# Designing a minibinder against Pontibacter phosphoribosylpyrophosphate synthetase

The target was phosphoribosylpyrophosphate synthetase from Pontibacter.

Target sequence: MPQYTTFSEAIRDMRERGFTRTFTIQQQELFCPDTGSSLPPERLTLVEHHRVQAPDTLEGEREVYGFRTDDNVLGLMTSTYAAYDPAGFAAVFERCRKGRS

Starting binder: MSKDEKEKILKEFRKIVNSVFKKAGDKEMLDRINRLINIVLKEPDSLYLVDEMQSVLNYIVQRDKLMKKEGKKYGNPEAIRELKRMMRQLV

All structures and binding outcomes here were computed, not measured.

1. The first candidate was K84E+V91Q. The binder's Lys84, in helix 4, lay against target Tyr84, and its terminal Val91 against target Phe31 and Pro33. The predicted effect on binding was favorable, and this became the working design. Glu84 added a hydrogen bond to the tyrosine, while Gln91 stayed on Phe31 and hydrogen-bonded to target Thr24. Polar partners probably suited these hydroxyl groups, though neither change was tested alone.

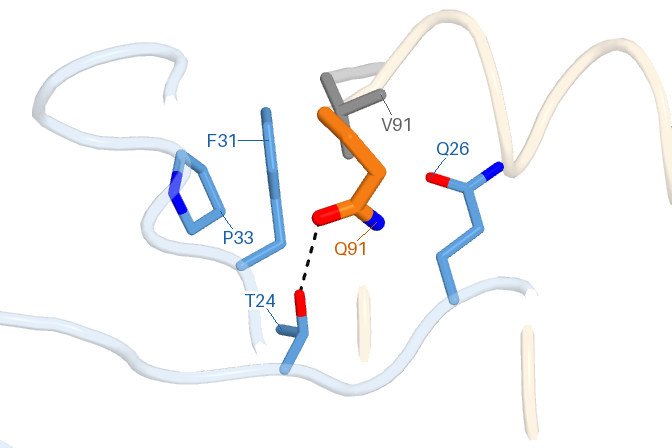
V91Q near target Thr24, Phe31 and Pro33, with the old side chain gray, the new one orange and target residues blue. These views use one predicted model apiece and draw its polar contacts as dashes; the text goes by what most predictions agree on, which may be fewer bonds.

2. D51E+E52R changed neighbors in binder helix 3. Both formed salt bridges with target Arg62, and Asp51 also hydrogen-bonded to target Thr78 and Thr80. This binder was predicted to fall far short of the working design. Glu51 kept those partners, and Arg52 paired with target Asp56 instead. Replacing an acid with a positive charge near Arg62 may have been the cost.

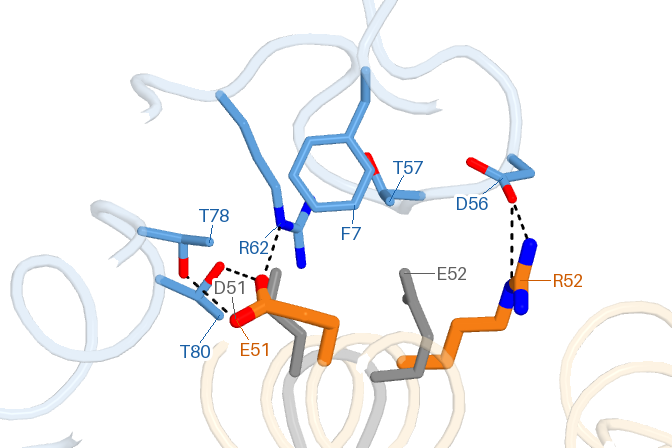
D51E+E52R with target Asp56, Arg62, Thr78 and Thr80.

3. In R32I+Y59T, the binder's Arg32 (helix 2) and Tyr59 (helix 3) had both rested on target Leu58, with Arg32 also hydrogen-bonding to the backbone of target Thr57. The modelled interaction was much weaker than the working design's. The candidate could not be placed reliably, so it is only a guess that the shorter side chains left this target loop unsupported.

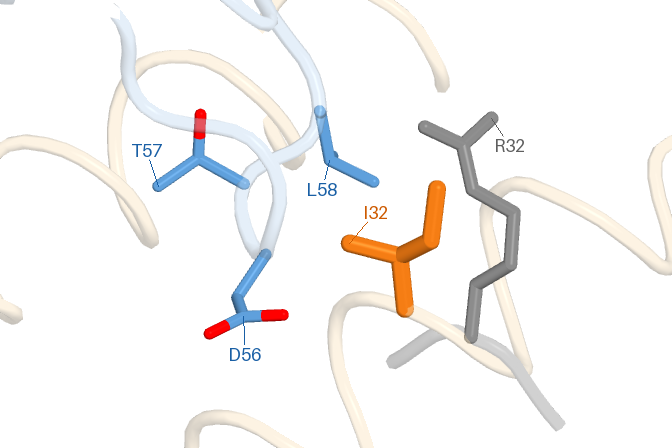
R32I laid onto the earlier pose, near target Asp56, Thr57 and Leu58.

4. Next came L47R+L90I. Binder Leu47, in helix 3, nestled among target Phe7, Ile11, Leu76 and Thr78, while Leu90, in helix 4, grazed target Pro33. The computed verdict was strongly unfavorable. Arg47 touched target Thr22 but came close to target Arg15, and Ile90 had no lasting contact. Lost hydrophobic packing and repulsion between like charges were the likely problems.

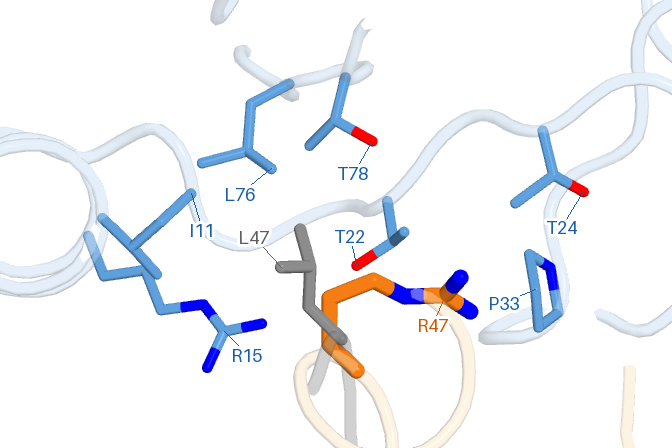
L47R with target Ile11, Arg15, Thr22, Leu76 and Thr78.

5. I39R+L41M altered binder helix 2, where Ile39 leaned on target Asp56 and Leu41 had no consistent partner. This candidate outperformed the working design in the prediction and replaced it. Arg39 kept the packing and added a hydrogen bond to the Asp56 backbone, and binder Ser55 gained one to target Arg62. Arginine plausibly suited this acidic loop, although Met41, still without a partner, may have helped indirectly.

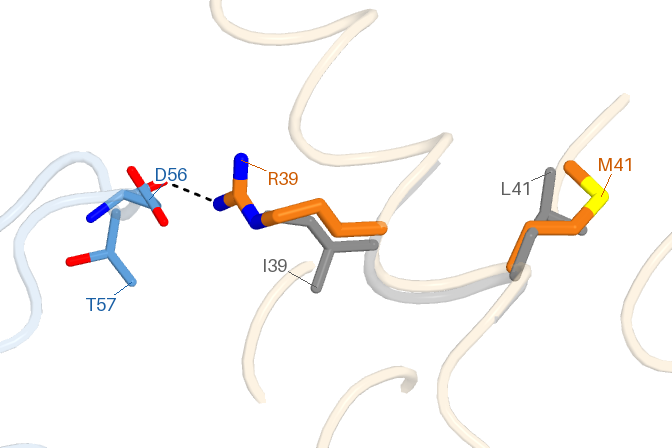
I39R+L41M with target Asp56 and Thr57.

6. R39Y+E52D replaced the binder's new arginine on target Asp56 and shortened the glutamate paired with target Arg62. The predicted interaction was far weaker, and the binder adopted a different pose. Tyr39 lay against Asp56 and Arg62, while Asp52 hydrogen-bonded to target Thr78 and Thr80. Losing the backbone hydrogen bond and the salt bridge may have undone the original arrangement.

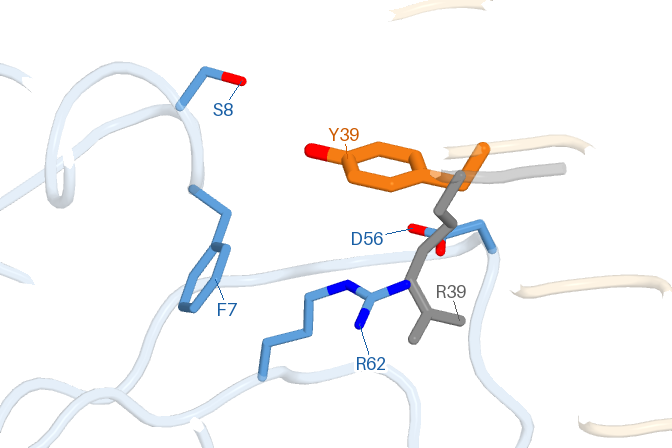
R39Y with target Phe7, Ser8, Asp56 and Arg62, the old binder laid onto the new pose.

7. Y48W+N58L returned to binder helix 3. Tyr48 covered target Phe7 and Ile11, and Asn58 hydrogen-bonded to the backbone of target Thr80 while touching Ala83 and Tyr84. The predicted effect was markedly unfavorable. Trp48 traded Ile11 for Ser8, and the new leucine kept only Tyr84. Its side chain cannot hydrogen-bond, which probably mattered, as may the loosened packing of binder Leu47.

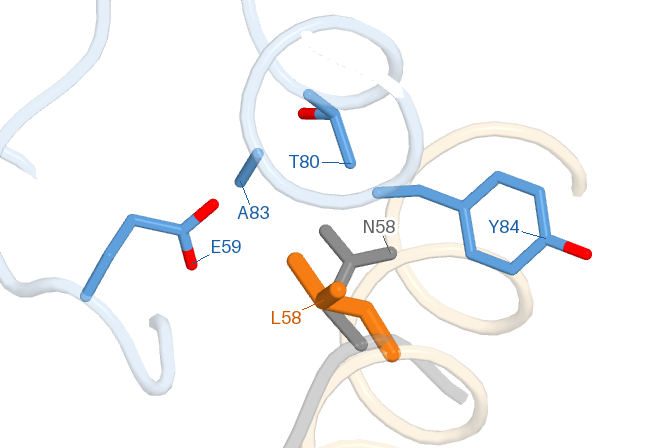
N58L with target Thr80, Ala83 and Tyr84.

8. D45A+Y48A trimmed the binder's loop residue Asp45, which formed a salt bridge with target Arg15, and Tyr48, on target Phe7 and Ile11. This binder fared far worse than the working design in the model. Ala45 had no steady partner, Ala48 touched Phe7 and Ser8, and binder Leu47 lost some packing. Alanine apparently could replace neither the charge nor the bulk, though their separate costs were unknown.

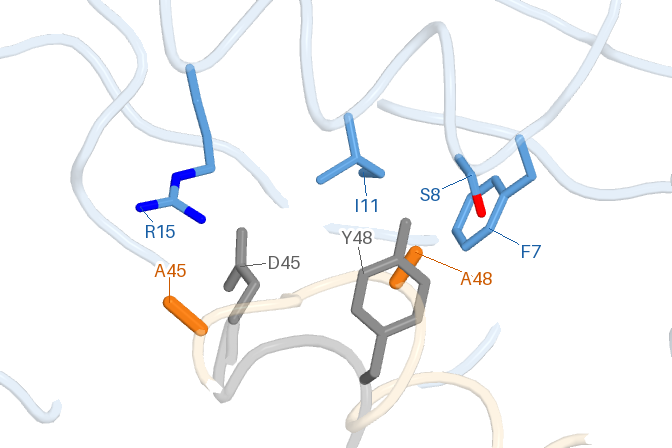
D45A+Y48A with target Phe7, Ser8, Ile11 and Arg15.

9. In L36N+E52Q, binder Leu36, in helix 2, had only brushed target Asp56, whereas Glu52 had paired with target Arg62. The computed interaction was weaker than the working design's. Asn36 hydrogen-bonded to the Asp56 backbone, and binder Arg39 switched to a salt bridge with that residue. Neutral Gln52, however, gave up Arg62, a loss that seemed to outweigh the gains.

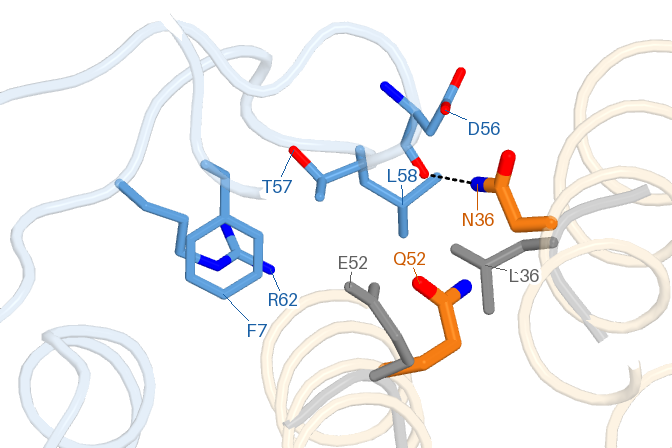
L36N+E52Q with target Asp56, Thr57, Leu58 and Arg62.

10. R32N+S55N changed binder Arg32, by now only skimming target Thr57 and Leu58, and Ser55, in helix 3, which hydrogen-bonded to target Glu59 and Arg62. The prediction was heavily unfavorable. Asn32 made no stable contact, and Asn55 kept neither hydrogen bond. Serine's small hydroxyl probably fitted between those charged residues better than an amide did.

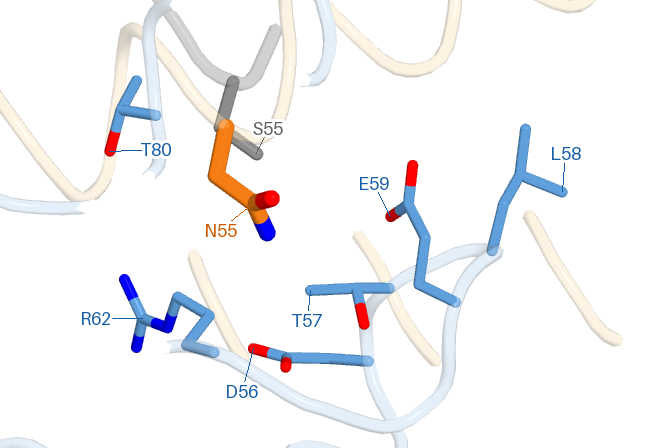
S55N with target Thr57, Glu59, Arg62 and Thr80.

11. Q54I+Q91N replaced binder Gln54, in helix 3, which lay across target Thr80, Tyr81 and Tyr84, and Gln91, on target Thr24 and Phe31. The candidate was predicted to underperform the working design. Ile54 kept the same neighbors, and Asn91 moved its hydrogen bond from Thr24 to Tyr81. Binder Asn58 lost its bond to the Thr80 backbone, a possible cause in an otherwise similar interface.

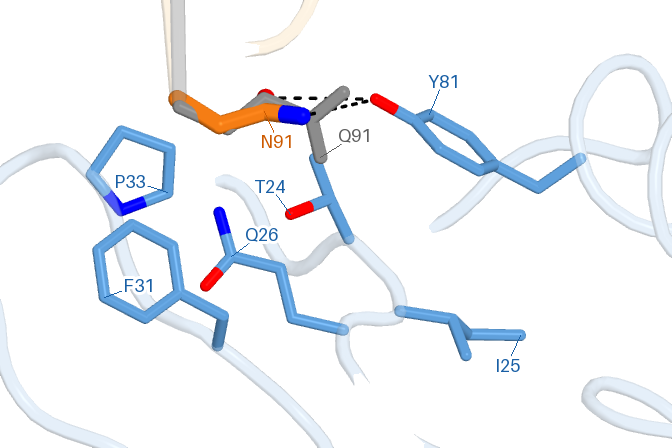
Q91N with target Thr24, Phe31 and Tyr81.

12. R32W+Q54H put rings in place of binder Arg32, lightly touching target Thr57 and Leu58, and Gln54, on target Thr80 and the tyrosines. The modelled interaction came out weaker. Trp32 spread over target Asp56, Thr57 and Leu58, but His54 scarcely reached its neighbors, and binder Asp51, Ser55 and Asn58 lost polar contacts. Extra packing at the edge apparently could not repay a disturbed center.

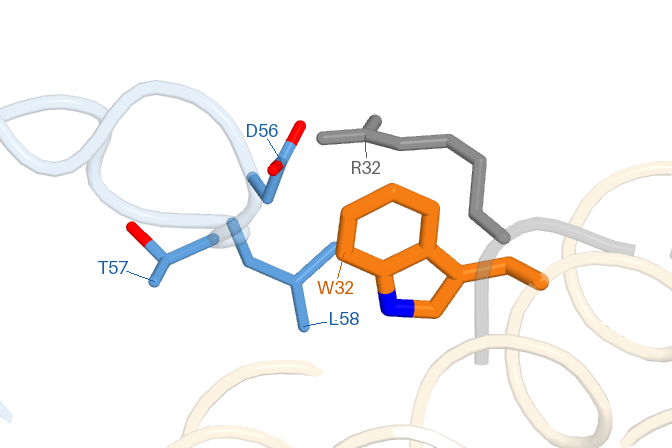
R32W with target Asp56, Thr57 and Leu58.

13. L47F+E52R changed binder Leu47, in the target's hydrophobic patch around Phe7, and Glu52, the partner of target Arg62. The computed effect was sharply unfavorable. Phe47 reached target Arg15 and Thr22 but left Leu76, and Arg52 merely brushed target Asp56. Every candidate that changed Glu52 had lost ground, which suggested its salt bridge mattered, although each carried a second change.

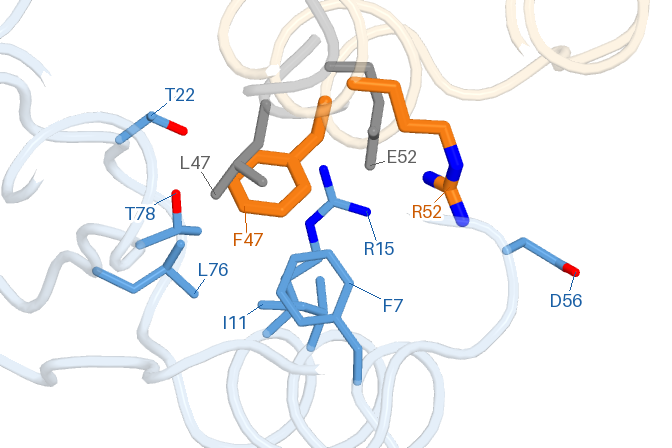
L47F+E52R with target Phe7, Arg15, Thr22, Asp56 and Leu76.

14. R32H+Q54N revisited binder Arg32, beside target Thr57 and Leu58, and Gln54, on target Thr80, Tyr81 and Tyr84. This binder trailed the working design in the prediction. His32 settled against Thr57 and Leu58, but Asn54 made only glancing contact, and binder Ser55 and Gln91 each lost a hydrogen bond. Asparagine was probably too short to fill glutamine's place.

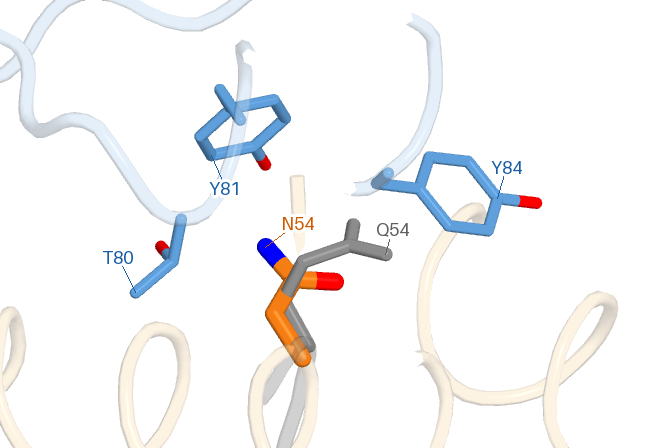
Q54N with target Thr80, Tyr81 and Tyr84.

15. Q54D+Y59V shortened binder Gln54, on target Thr80 and the tyrosines, and Tyr59, on target Leu58. The predicted interaction was much weaker. Asp54 only grazed Thr80, and Val59 hardly reached Leu58. The pose shifted, and binder Asp45 lost target Arg15, suggesting that the larger side chains had helped seat helix 3.

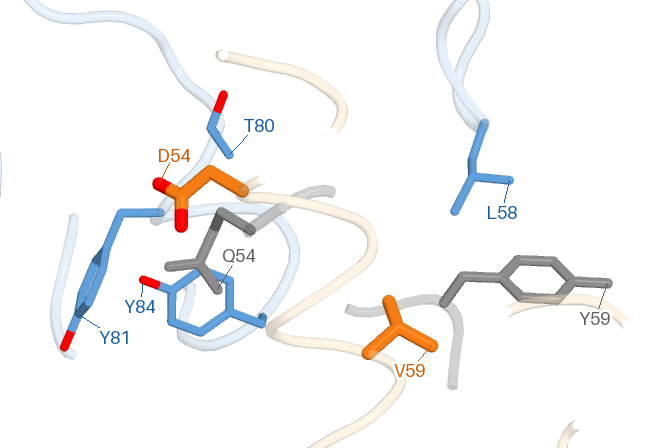
Q54D+Y59V with target Leu58, Thr80, Tyr81 and Tyr84.

16. Y48L+Y59K replaced the binder's tyrosines on target Phe7 and Ile11 and on target Leu58, respectively. The computed call was strongly unfavorable. Both new residues kept those partners, so their contacts did not explain the drop. Binder Leu47 lost Phe7 and Gln91 lost target Phe31, perhaps reflecting a poorer fit without the rings.

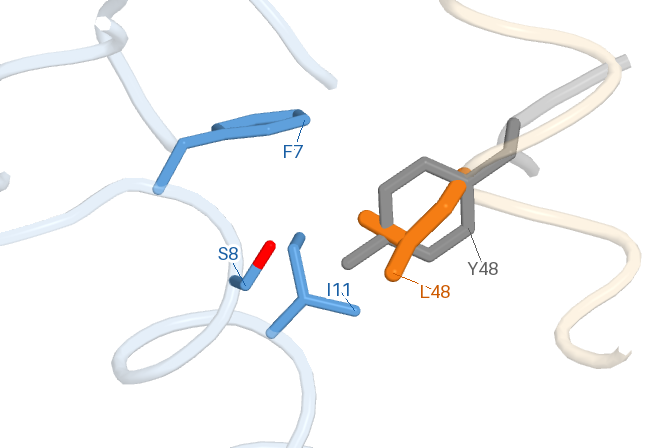
Y48L with target Phe7, Ser8 and Ile11.

17. D45E+E84Q made conservative swaps at binder Asp45, paired with target Arg15, and Glu84, hydrogen-bonded to target Tyr84. The candidate was predicted to perform far below the working design. Neither new residue held a contact, and binder Leu47 lost much of its packing. Charge alone was evidently insufficient at position 45, while position 84 may have benefited from a carboxylate.

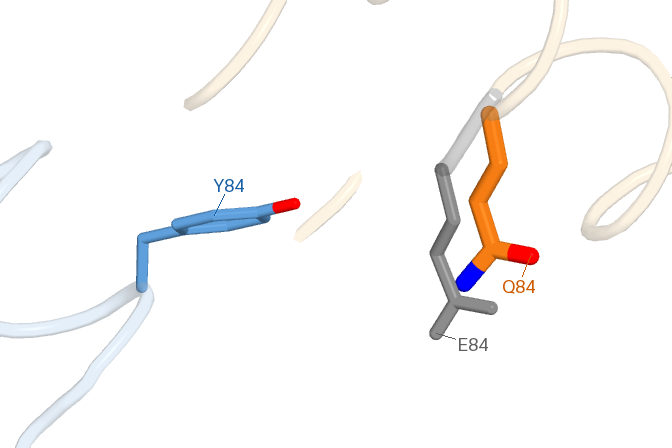
E84Q with target Tyr84.

18. L30K+L36I changed binder helix 2, where Leu30 had no regular target contact and Leu36 brushed target Asp56. The modelled interaction was far weaker. Lys30 still had no partner and Ile36 met target Leu58, but binder Asp45 lost its salt bridge and Leu47 some packing. The local contacts did not explain this, and the binder's own fold may have been disturbed.

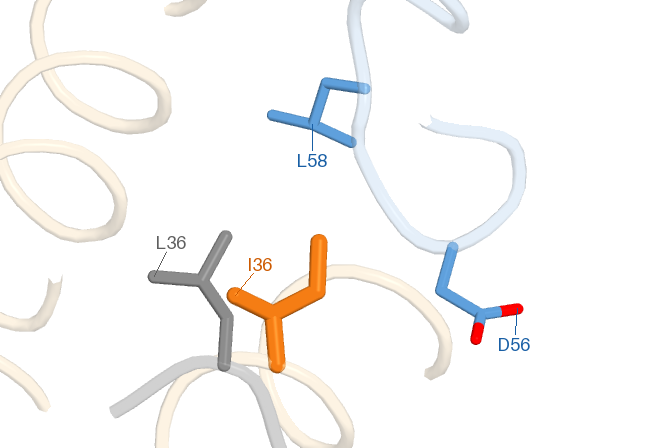
L36I with target Asp56 and Leu58.

The best design overall was the fifth candidate, carrying I39R+L41M+K84E+V91Q. It was predicted to bind far better than the starting binder, with a confidently modelled interface.

Final binder: MSKDEKEKILKEFRKIVNSVFKKAGDKEMLDRINRLINRVMKEPDSLYLVDEMQSVLNYIVQRDKLMKKEGKKYGNPEAIRELERMMRQLQ

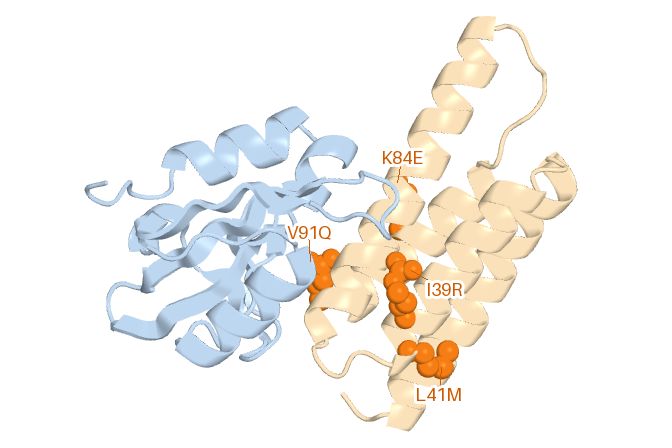
The final complex, with the target pale blue, the binder pale orange and the changed side chains as orange spheres.

Changes always came in pairs, so single-position preferences remained inferences. The predictions favored an interface carried by binder helix 3. Leu47 and aromatic Tyr48 covered the target's hydrophobic patch at Phe7 and Ile11. Acidic Asp51 and Glu52 and small, polar Ser55 engaged target Arg62. Gln54, Leu57 and Asn58 met target Tyr84, with Asn58 also holding the Thr80 backbone, and Tyr59 rested on target Leu58.

Around that center, the predictions favored polar partners of the right length: binder Asp45 for target Arg15, Arg39 for the Asp56 backbone, Glu84 for Tyr84 and Gln91 for Thr24. They argued against positive charge near the target's arginines, shorter side chains at binder positions 54 and 59, and extra edge contacts gained at the expense of central hydrogen bonds and salt bridges.